Q: The target is a bacterial DUF892 family protein, with this sequence: MELQDHLHATLKGMMEAINTGATESLVAQIKKIDEIGEALGTEAPPMLRHYLEKRSYAKALDFLEGRDETAAPNC

The starting antibody Fv is: VH: QVELVQSGAEVKKPGESLKISCKGSGYTFTKDSIGWVRQAPGKGLEWMGEIFPKSSFTEYSPSFQGQVTISADKSISTAYLQWSSLKASDTAMYYCARENEDIFALDYWGQGTLVTVSS VL: DIALTQPASVSGSPGQSITISCTGTSSHIGQLALVSWYQQHPGKAPKLMIYEASKRPSGVSNRFSGSKSGNTASLTISGLQAEDEADYYCSSPDFIRDIFVFGGGTKLTVL

Predicted structure:
Amino acid sequence: MELQDHLHATLKGMMEAINTGATESLVAQIKKIDEIGEALGTEAPPMLRHYLEKRSYAKALDFLEGRDETAAPNC
Amino acid sequence: QVELVQSGAEVKKPGESLKISCKGSGYTFTKDSIGWVRQAPGKGLEWMGEIFPKSSFTEYSPSFQGQVTISADKSISTAYLQWSSLKASDTAMYYCARENEDIFALDYWGQGTLVTVSS
Amino acid sequence: DIALTQPASVSGSPGQSITISCTGTSSHIGQLALVSWYQQHPGKAPKLMIYEASKRPSGVSNRFSGSKSGNTASLTISGLQAEDEADYYCSSPDFIRDIFVFGGGTKLTVL
């Protein structure tokens, strides 16, 4: 599984856990998202890297699903 | 030693502008967001918004969107909270706090800046 | 959207244990895993007492403990002391809106 596909799956799972109360996995999912983001590094699209650094997980998920916010941060 | 030092108390009149500051030291200023928290006299804590200094990206609580401006100058490790036109209802204590990205909590707080707005 | 509801006040006698509740909305219940608790004495800045629902920062007494169950997080203070008299706030991130939310606060009185 490519890192970006793994990131997408992990973000989806985390957002579902937030809505359903699957609390034991949330912190682990956040840590995994951080690890994948670091592994992607500069190969990640700049907007996605910014969203992960800021912990804007909902926006990161929207980006990966083609619903990108148009804001251009100075990252 | 992580430290957040805020600018001094302010006494203002309605309609005046104001910019207060929060200077961070003892950590990598760009690593963590700075949040601003309001506490009206005798009331609870209200999270107003935050800035991520690396990118200047801001988020605001819906209650404060459009009411204040949050900014930072990362070259001097300083965050700001700013009003273009103060109201009497802006009378409150204002805290800055570091939003530690590793623990998801406000782990260090400034001493507070008392803002008094009276007609 | 997460909302955090706390009782307005609680009280206890020295040596007792007391618990302060923080009830979240059911639609964001998973974020209670990231609840933090703050103590505020009059005229002072808040102090972080608990993070990630149950973890204590260095320098915080083990008399303070945190837990969660369902949509409720709890702060428990054992061996209650006069200096524990303060206001206590729970807080949680809201990852949907990229904000933090505070509970309304609880005044603890030590009788």
């Amino acid at each position: 599984m490519e890192l970006q596909d793994h990131l997408h799956a992990t973000l989806k799972g985390m957002m579902e856990a937030i809505n359903t109360g699957a609390t034991e996995s949330l912190v682990a999912q956040i840590k995994k998202i951080d690890e994948i983001g670091e592994a992607l590094g500069t190969e990640a699209p700049p907007m996605l890297r910014h969203y992960l650094e800021k912990r804007s997980y909902a926006k990161a998920l929207d980006f990966l699903e083609g619903r990108d916010e148009t804001a251009a941060p100075n990252c | 030693q992580v430290e957040l030092v805020q600018s001094g108390a302010e006494v203002k009149k309605p309609g005046e502008s104001l910019k207060i500051s929060c200077k961070g030291s003892g950590y990598t200023f760009t690593k963590d967001s700075i949040g601003w928290v309001r506490q009206a006299p005798g009331k609870g804590l209200e999270w107003m918004g935050e800035i991520f200094p690396k990118s200047s990206f801001t988020e605001y609580s819906p209650s404060f969107q459009g009411q204040v401006t949050i900014s930072a100058d990362k070259s001097i490790s300083t965050a700001y909270l700013q009003w273009s036109s103060l109201k009497a209802s802006d009378t409150a204590m204002y805290y800055c706090a570091r939003e530690n990205e590793d623990i998801f909590a406000l782990d260090y707080w400034g001493q507070g800046t008392l803002v008094t707005v009276s007609s | 959207d997460i909302a955090l509801t706390q009782p307005a006040s609680v009280s206890g006698s020295p040596g007792q244990s007391i618990t302060i509740s923080c009830t979240g909305t059911s639609s964001h219940i998973g974020q209670l895993a990231l609840v933090s608790w703050y103590q505020q004495h009059p005229g002072k800045a808040p102090k972080l007492m608990i993070y990630e629902a149950s973890k204590r920062p260095s320098g915080v007494s083990n008399r303070f403990s945190g837990s969660k169950s369902g949509n409720t997080a709890s702060l428990t203070i054992s061996g209650l002391q006069a200096e524990d008299e303060a206001d206590y706030y729970c807080s949680s991130p809201d990852f949907i809106r990229d904000i933090f939310v505070f509970g309304g606060g609880t005044k603890l009185t030590v009788l």

How does it sit on the target?

A: The heavy chain meets a charged stretch, target Glu53, Lys54, Arg55 and Lys59, through salt bridges and phenylalanine packing. The light chain covers a more hydrophobic patch around target Ile18, Gly21, Leu26 and Ile30. Numbering is sequential along each chain. Every structure, gain, loss and neutral effect here is a computational estimate rather than a measurement.

Q: Taking this as the parent sequence, is heavy p.Phe104Lys a downgrade?

A: No, it is predicted to be a lateral move. The CDR-H3 phenylalanine rests against target Ile30 and Arg55, whereas lysine only grazes Lys54 and Arg55. New contacts from heavy Ser55 and Phe57 may compensate.

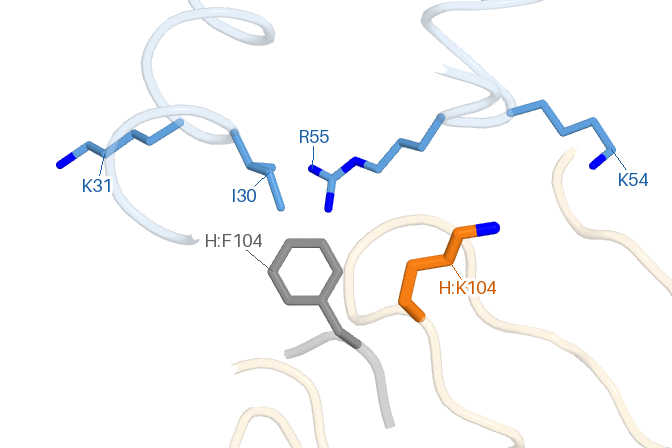
Heavy p.Phe104Lys is shown with the old side chain gray, the new one orange, and target Ile30, Lys31, Lys54 and Arg55 blue. The close-ups each come from a single predicted structure, whose polar contacts are dashed; only those that persist from model to model count as bonds in the text.

Q: Does heavy p.Phe52Leu sacrifice binding strength?

A: No, predicted strength is preserved. Either side chain at this CDR-H2 position lies against target Glu53 and Lys54, so the aromatic ring seems dispensable. Neutral designs leave the parent sequence unchanged.

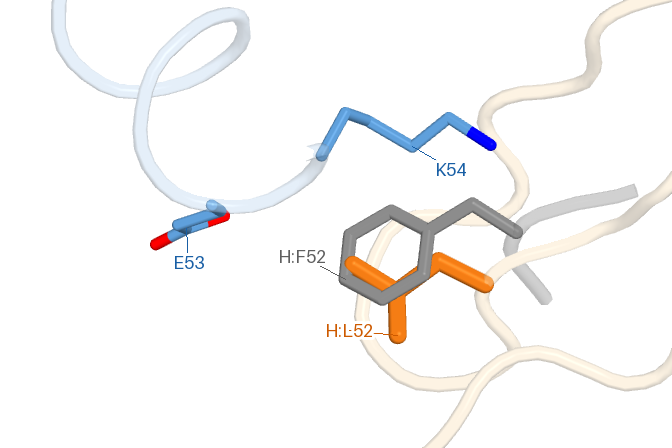
Heavy p.Phe52Leu appears beside target Glu53 and Lys54.

Q: In which direction does heavy p.Phe57His push binding?

A: Nowhere; computed binding stays put. Histidine keeps this CDR-H2 residue's contacts with target His50 and Lys54, one ring apparently standing in for another.

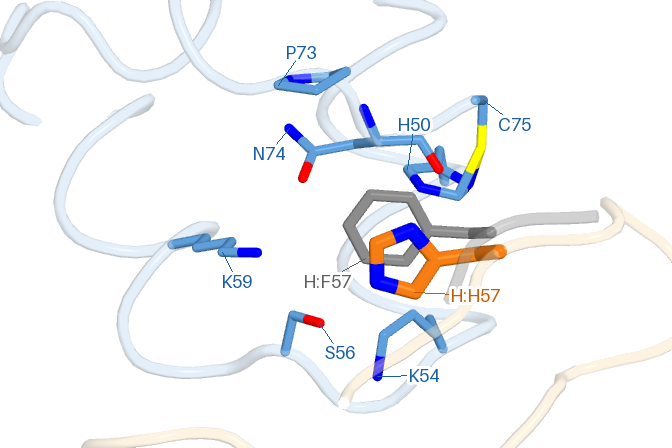
Heavy p.Phe57His is shown near target His50, Lys54 and Lys59.

Q: For heavy p.Phe57Asp with light p.Ser27Met, which way does binding move?

A: Upward, by a large predicted margin, and this becomes the parent sequence. Where phenylalanine offers only packing, aspartate forms a hydrogen bond to target His50 and a salt bridge to Lys54. Light position 27, in CDR-L1, merely brushes target Ile18 and Asn19 either way, while light Ile96 gains contact with Ile18. Matching an acid to a basic surface is the likelier explanation, but neither mutation is isolated.

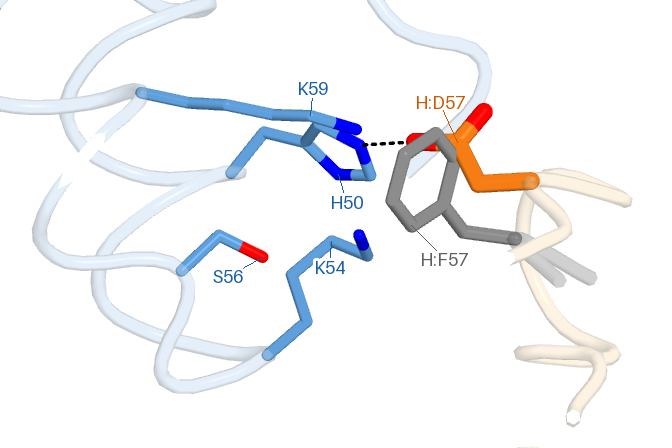
Heavy p.Phe57Asp appears with target His50, Lys54, Ser56 and Lys59.

Q: Should heavy p.Lys54His with light p.Gly30His be avoided?

A: Yes, predicted binding drops. In CDR-H2, heavy position 54 loses its salt bridge to target Glu53, histidine being mostly uncharged. In CDR-L1, light His30 trades glycine's backbone hydrogen bond to target Thr23 for broader packing and hydrogen bonds to the Ala22 and Glu24 backbone. The lost charge pair may outweigh these additions, or the ring may fit poorly.

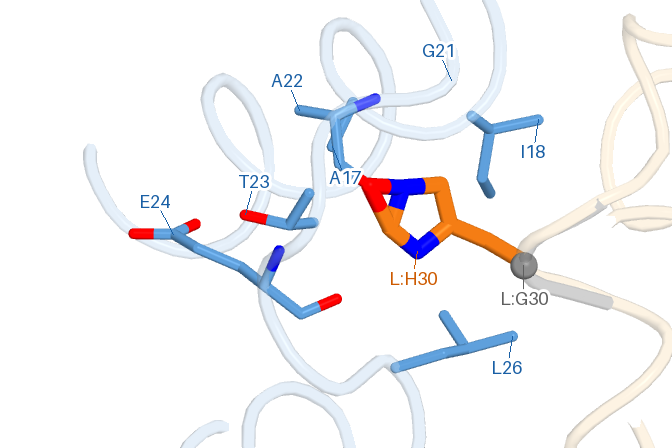
Light p.Gly30His is shown beside target Gly21, Ala22, Thr23, Glu24 and Leu26.

Q: What is the verdict on heavy p.Glu101Leu: tighter, looser or the same?

A: Tighter, as modelled, and it joins the parent sequence. Both versions of this CDR-H3 residue lean on target Lys54 and Arg55 and make a backbone hydrogen bond to Arg55. Leucine may better suit the hydrocarbon stems of those side chains. Heavy Glu59 also gains a salt bridge to target Lys54.

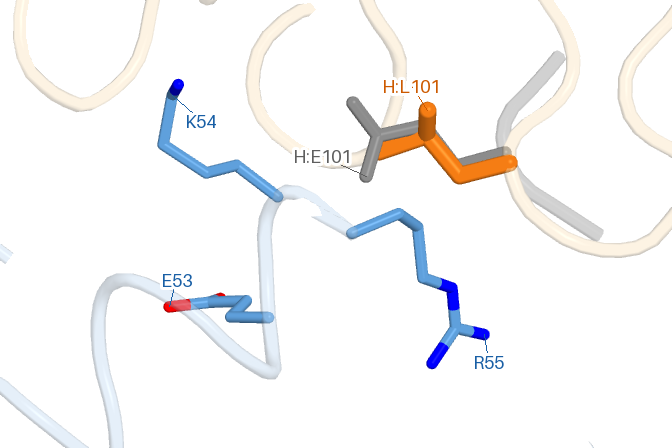
Heavy p.Glu101Leu appears with target Glu53, Lys54 and Arg55.

Q: Is light p.Ile29His with light p.Asp98Asn a step down?

A: No, the prediction is essentially level. Light His29 gives up isoleucine's contact with target Gly21. In CDR-L3, light Asn98 still touches target Ser56 but loses the hydrogen bond. A salt bridge from heavy Asp57 to target Lys54 reappears and may offset these losses.

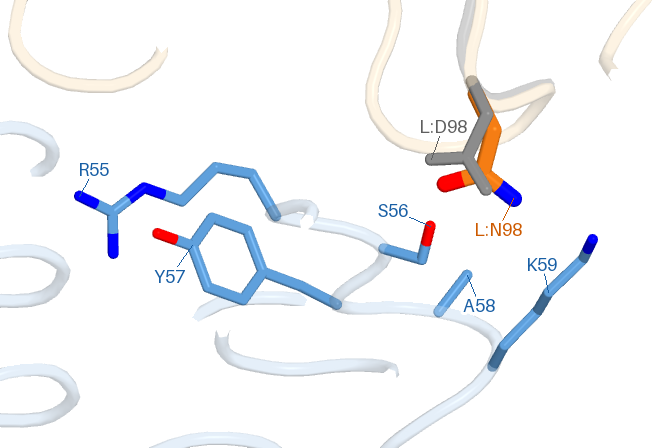
Light p.Asp98Asn is shown near target Ser56 and Lys59.

Q: Do light p.His28Ala and light p.Gln31Leu together cost any strength?

A: No, strength is expected to hold. In CDR-L1, position 28 has no lasting target contact either way. Light Leu31 keeps glutamine's contact with target Ile18 but loses Leu26, and light Asp98 loses its hydrogen bond to target Ser56. The contacts do not explain why this is tolerated.

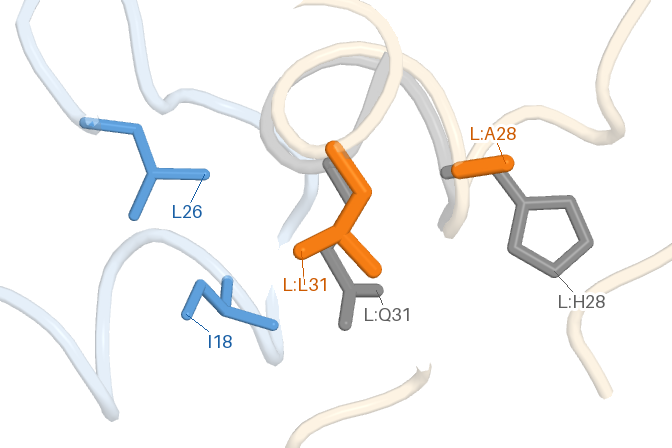
Light p.Gln31Leu and p.His28Ala appear with target Ile18 and Leu26.

Q: Where do heavy p.Glu59Asp and heavy p.Leu101Glu push binding?

A: Downward, by the prediction. The shorter acid in CDR-H2 still pairs with target Lys54 and Lys59, and heavy position 101 keeps its contacts. Elsewhere, heavy Phe104 leaves target Tyr57 and light Asp98 loses its hydrogen bond. Undoing the favorable leucine is a plausible cause, though the aspartate may contribute.

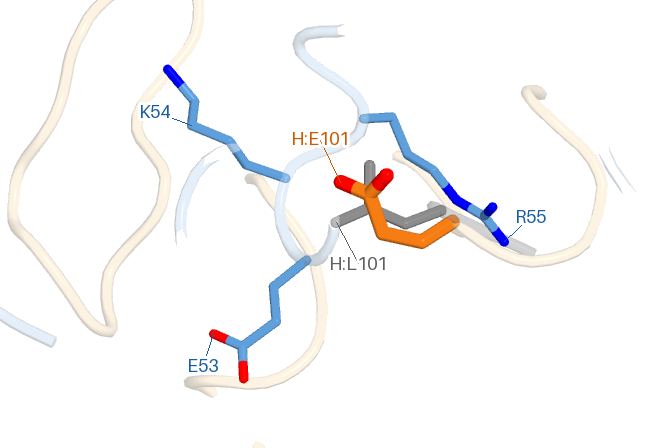
Heavy p.Leu101Glu is shown beside target Glu53, Lys54 and Arg55.

Q: For heavy p.Asp102Phe with light p.Gly30Glu, what is the direction of any change?

A: Downward: modelled binding deteriorates. Heavy Asp102, in CDR-H3, forms a salt bridge with target Arg55 that phenylalanine cannot replace. Light Glu30 skims more of the target around Gly21 than glycine does, without settling against it. Both the lost bridge and the unpartnered charge could hurt.

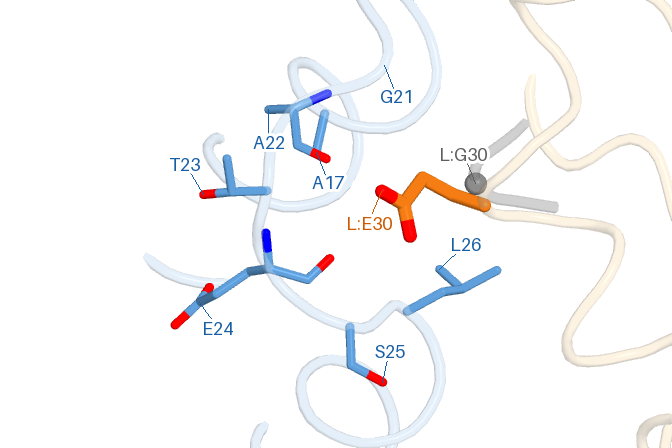
Light p.Gly30Glu appears near target Ala17 and Gly21 through Leu26.

Q: Is heavy p.Asn100Asp one to avoid?

A: Not necessarily; it is predicted to be neutral. Neither residue at this CDR-H3 position steadily engages the target. Elsewhere, light Lys68 gains a hydrogen bond to target Thr23, while heavy Lys54 loses contact with target Cys75.

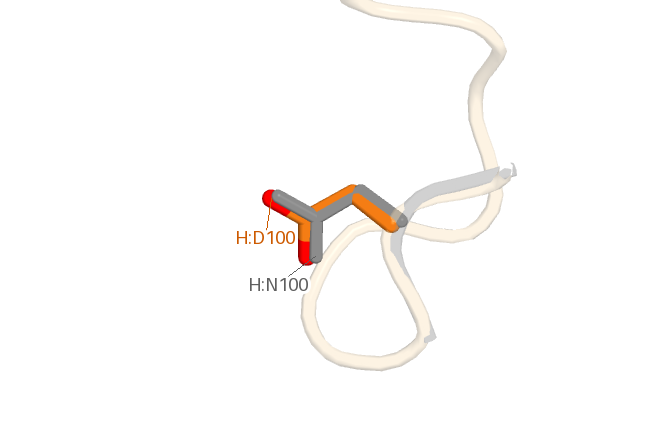
Heavy p.Asn100Asp is shown with no target residue close enough to draw.

Q: Is binding tighter, looser or the same with light p.Ile29Ser and light p.Ile96Gln?

A: About the same, as computed. Light Ser29 replaces packing against target Gly21 with a hydrogen bond to its backbone. In CDR-L3, light Gln96 exchanges contact with target Ile18 for a hydrogen bond to Asn19. Polar groups must shed water to make such bonds, which may be why the trade comes out even.

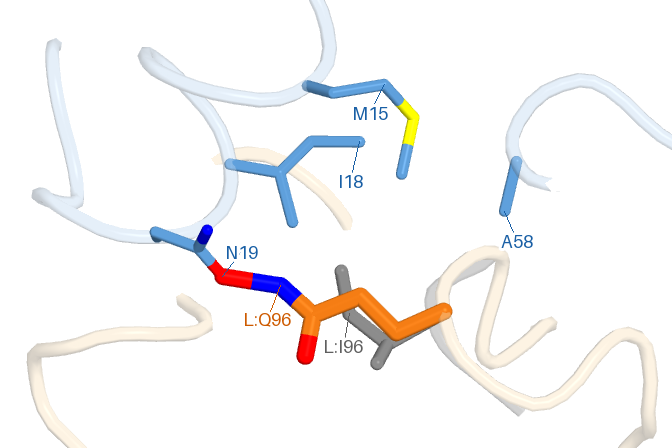
Light p.Ile96Gln appears with target Met15, Ile18, Asn19 and Ala58.

Q: Should light p.Asp98Thr count as a downgrade?

A: Yes, a predicted downgrade. Threonine stays against target Ser56 but lacks aspartate's hydrogen bond and charge. Asparagine lacks them too in the earlier neutral pair, so threonine's branched shape may be part of the cost.

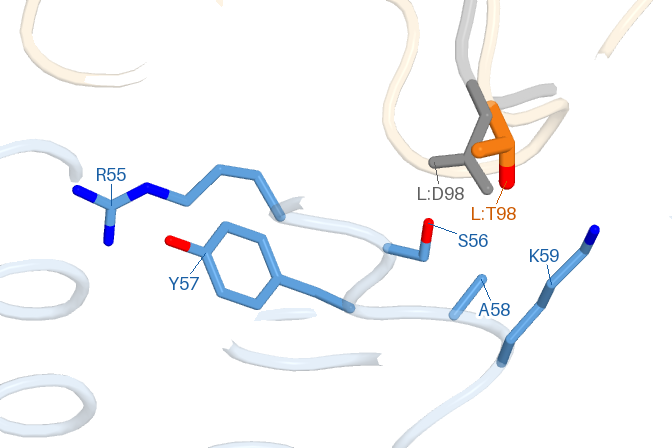
Light p.Asp98Thr is shown beside target Arg55 through Lys59.

Q: Does heavy p.Leu101Asn with heavy p.Asp102Phe sacrifice strength?

A: Yes, computed strength falls. Heavy Asn101 adds a hydrogen bond to the target Glu53 backbone but gives up leucine's packing against target Lys54. Heavy Phe102 again forfeits the salt bridge to target Arg55. Two unfavorable designs share that loss, suggesting the bridge matters, though each carries a second mutation.

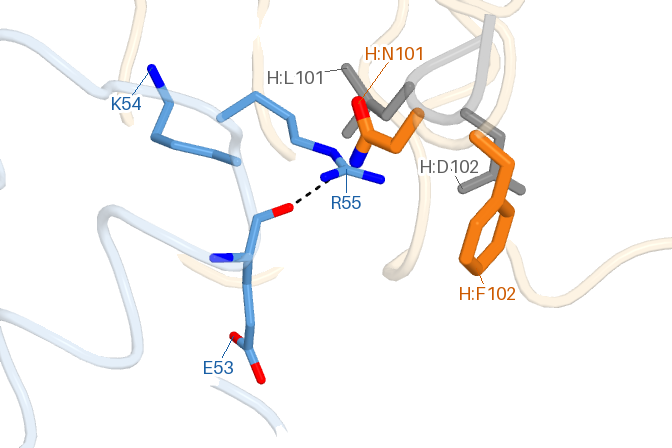
Heavy p.Leu101Asn and p.Asp102Phe appear with target Glu53, Lys54 and Arg55.

Q: Which way do light p.Ile29Val and light p.Gly30Val push binding?

A: Upward in the prediction, and both enter the parent sequence. Light Val29 retains contact with target Gly21, while light Val30 nestles against target Ile18, Gly21 and Leu26, where glycine hardly reaches. Light Ala33 and Glu52 also meet target Leu26 and Val27, respectively, although heavy Leu101 and Phe104 lose some packing. Filling a hydrophobic gap probably helps, but the credit belongs to the pair.

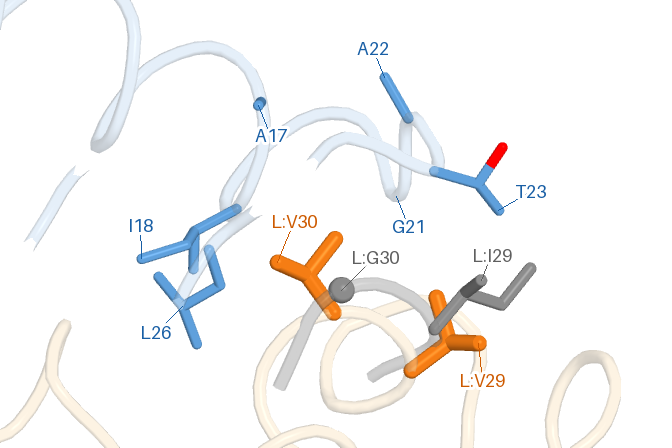
Light p.Gly30Val and p.Ile29Val are shown near target Ile18, Gly21 and Leu26.

Q: With heavy p.Ser55Leu and light p.Asp98Asn, how does binding change?

A: It is predicted to deteriorate. In CDR-H2, leucine rests on target His50 and Cys75, which serine only grazes. However, light Asp98 in this parent sequence has both a hydrogen bond to target Ser56 and a salt bridge to Lys59, and asparagine loses both. That bridge could explain the contrast with the earlier asparagine design, but so could the leucine.

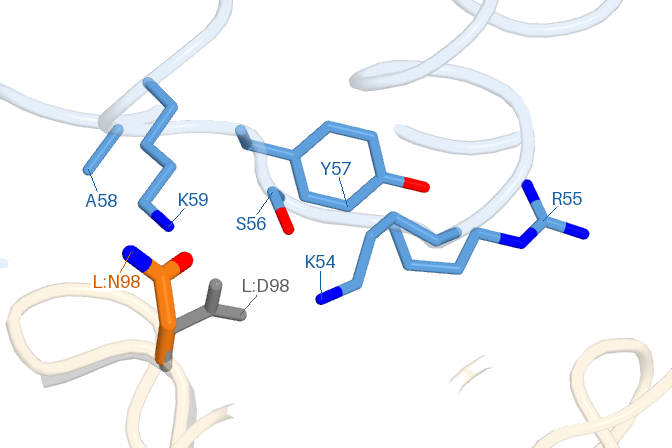
Light p.Asp98Asn appears beside target Lys54 through Lys59.

Q: Should light p.Met27Asn with light p.Leu34Phe be avoided?

A: Yes, modelled binding drops. Light position 27 remains marginal, while light Phe34, also in CDR-L1, extends leucine's contact with target Leu26 to Val27 and Ile30. Light Ala33 loses its hold on target Leu26, so crowding is possible, but the mostly added contacts offer no clear explanation.

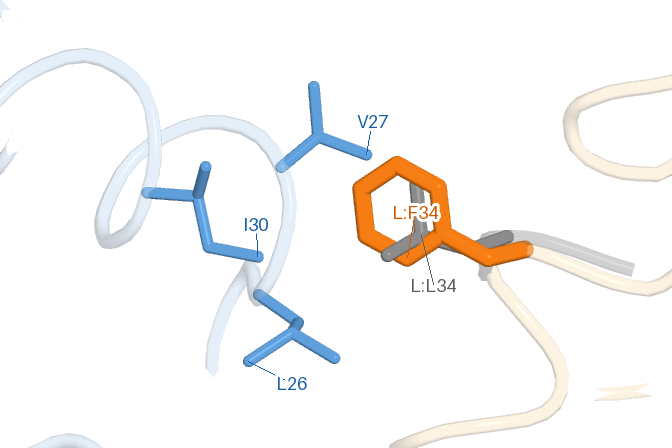
Light p.Leu34Phe is shown with target Leu26, Val27 and Ile30.

Q: What is the verdict on light p.Gln31Met with light p.Leu34Thr?

A: Looser, as predicted. Methionine preserves glutamine's contact with target Ile18, but the smaller, more polar threonine scarcely reaches target Leu26, leucine's partner. Light Lys55 also comes close to target Lys31. Lost packing and repulsion between like charges may both contribute.

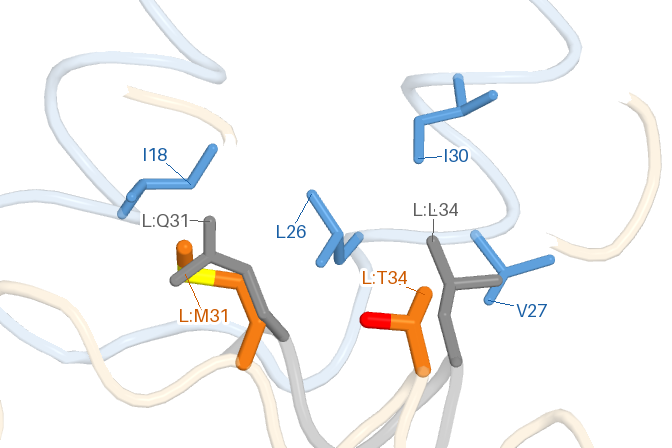
Light p.Leu34Thr and p.Gln31Met appear with target Ile18, Leu26, Val27 and Ile30.

Q: Which design ranks highest overall?

A: The one carrying heavy p.Phe57Asp and p.Glu101Leu with light p.Ser27Met, p.Ile29Val and p.Gly30Val. Its predicted binding is far better than the starting design's, and its interface is modelled with confidence.

Its sequence is: VH: QVELVQSGAEVKKPGESLKISCKGSGYTFTKDSIGWVRQAPGKGLEWMGEIFPKSSDTEYSPSFQGQVTISADKSISTAYLQWSSLKASDTAMYYCARENLDIFALDYWGQGTLVTVSS VL: DIALTQPASVSGSPGQSITISCTGTSMHVVQLALVSWYQQHPGKAPKLMIYEASKRPSGVSNRFSGSKSGNTASLTISGLQAEDEADYYCSSPDFIRDIFVFGGGTKLTVL

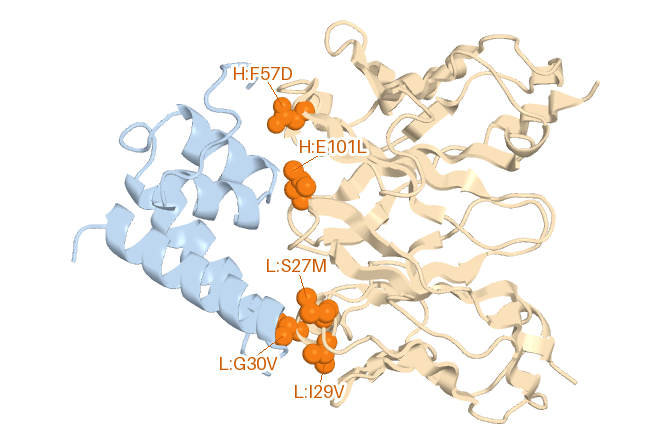
The whole complex shows the target in pale blue, the antibody in pale orange, and side chains that differ from the start as orange spheres.

Q: What does this target want from a binder?

A: The predictions favor charges that complement its charged stretch: heavy Asp57 by target His50 and Lys54, heavy Glu59 by target Lys54 and Lys59, heavy Asp102 by target Arg55, light Asp98 by target Ser56 and Lys59, and heavy Lys54 opposite target Glu53. Acid is not preferred everywhere, since heavy position 101 does better with leucine lying along target Arg55.

On the patch around target Ile18, Gly21 and Leu26, they favor modestly sized hydrophobic side chains: valines at light positions 29 and 30, and leucine at light 34. Light Phe95 and heavy Phe104 cover target Ile30, although the former is never varied and the latter tolerates lysine. Heavy positions 52 and 100 and light positions 28, 29 and 96 also appear accommodating.

The predictions argue against threonine at light 98 and against restoring glutamate at heavy 101. With less certainty, because the mutations come in pairs, they discourage removing the charge at heavy 54 or 102, placing histidine or glutamate at light 30, and putting phenylalanine or threonine at light 34. They favor side chains matched to the local charge and space over those that simply touch more of the target.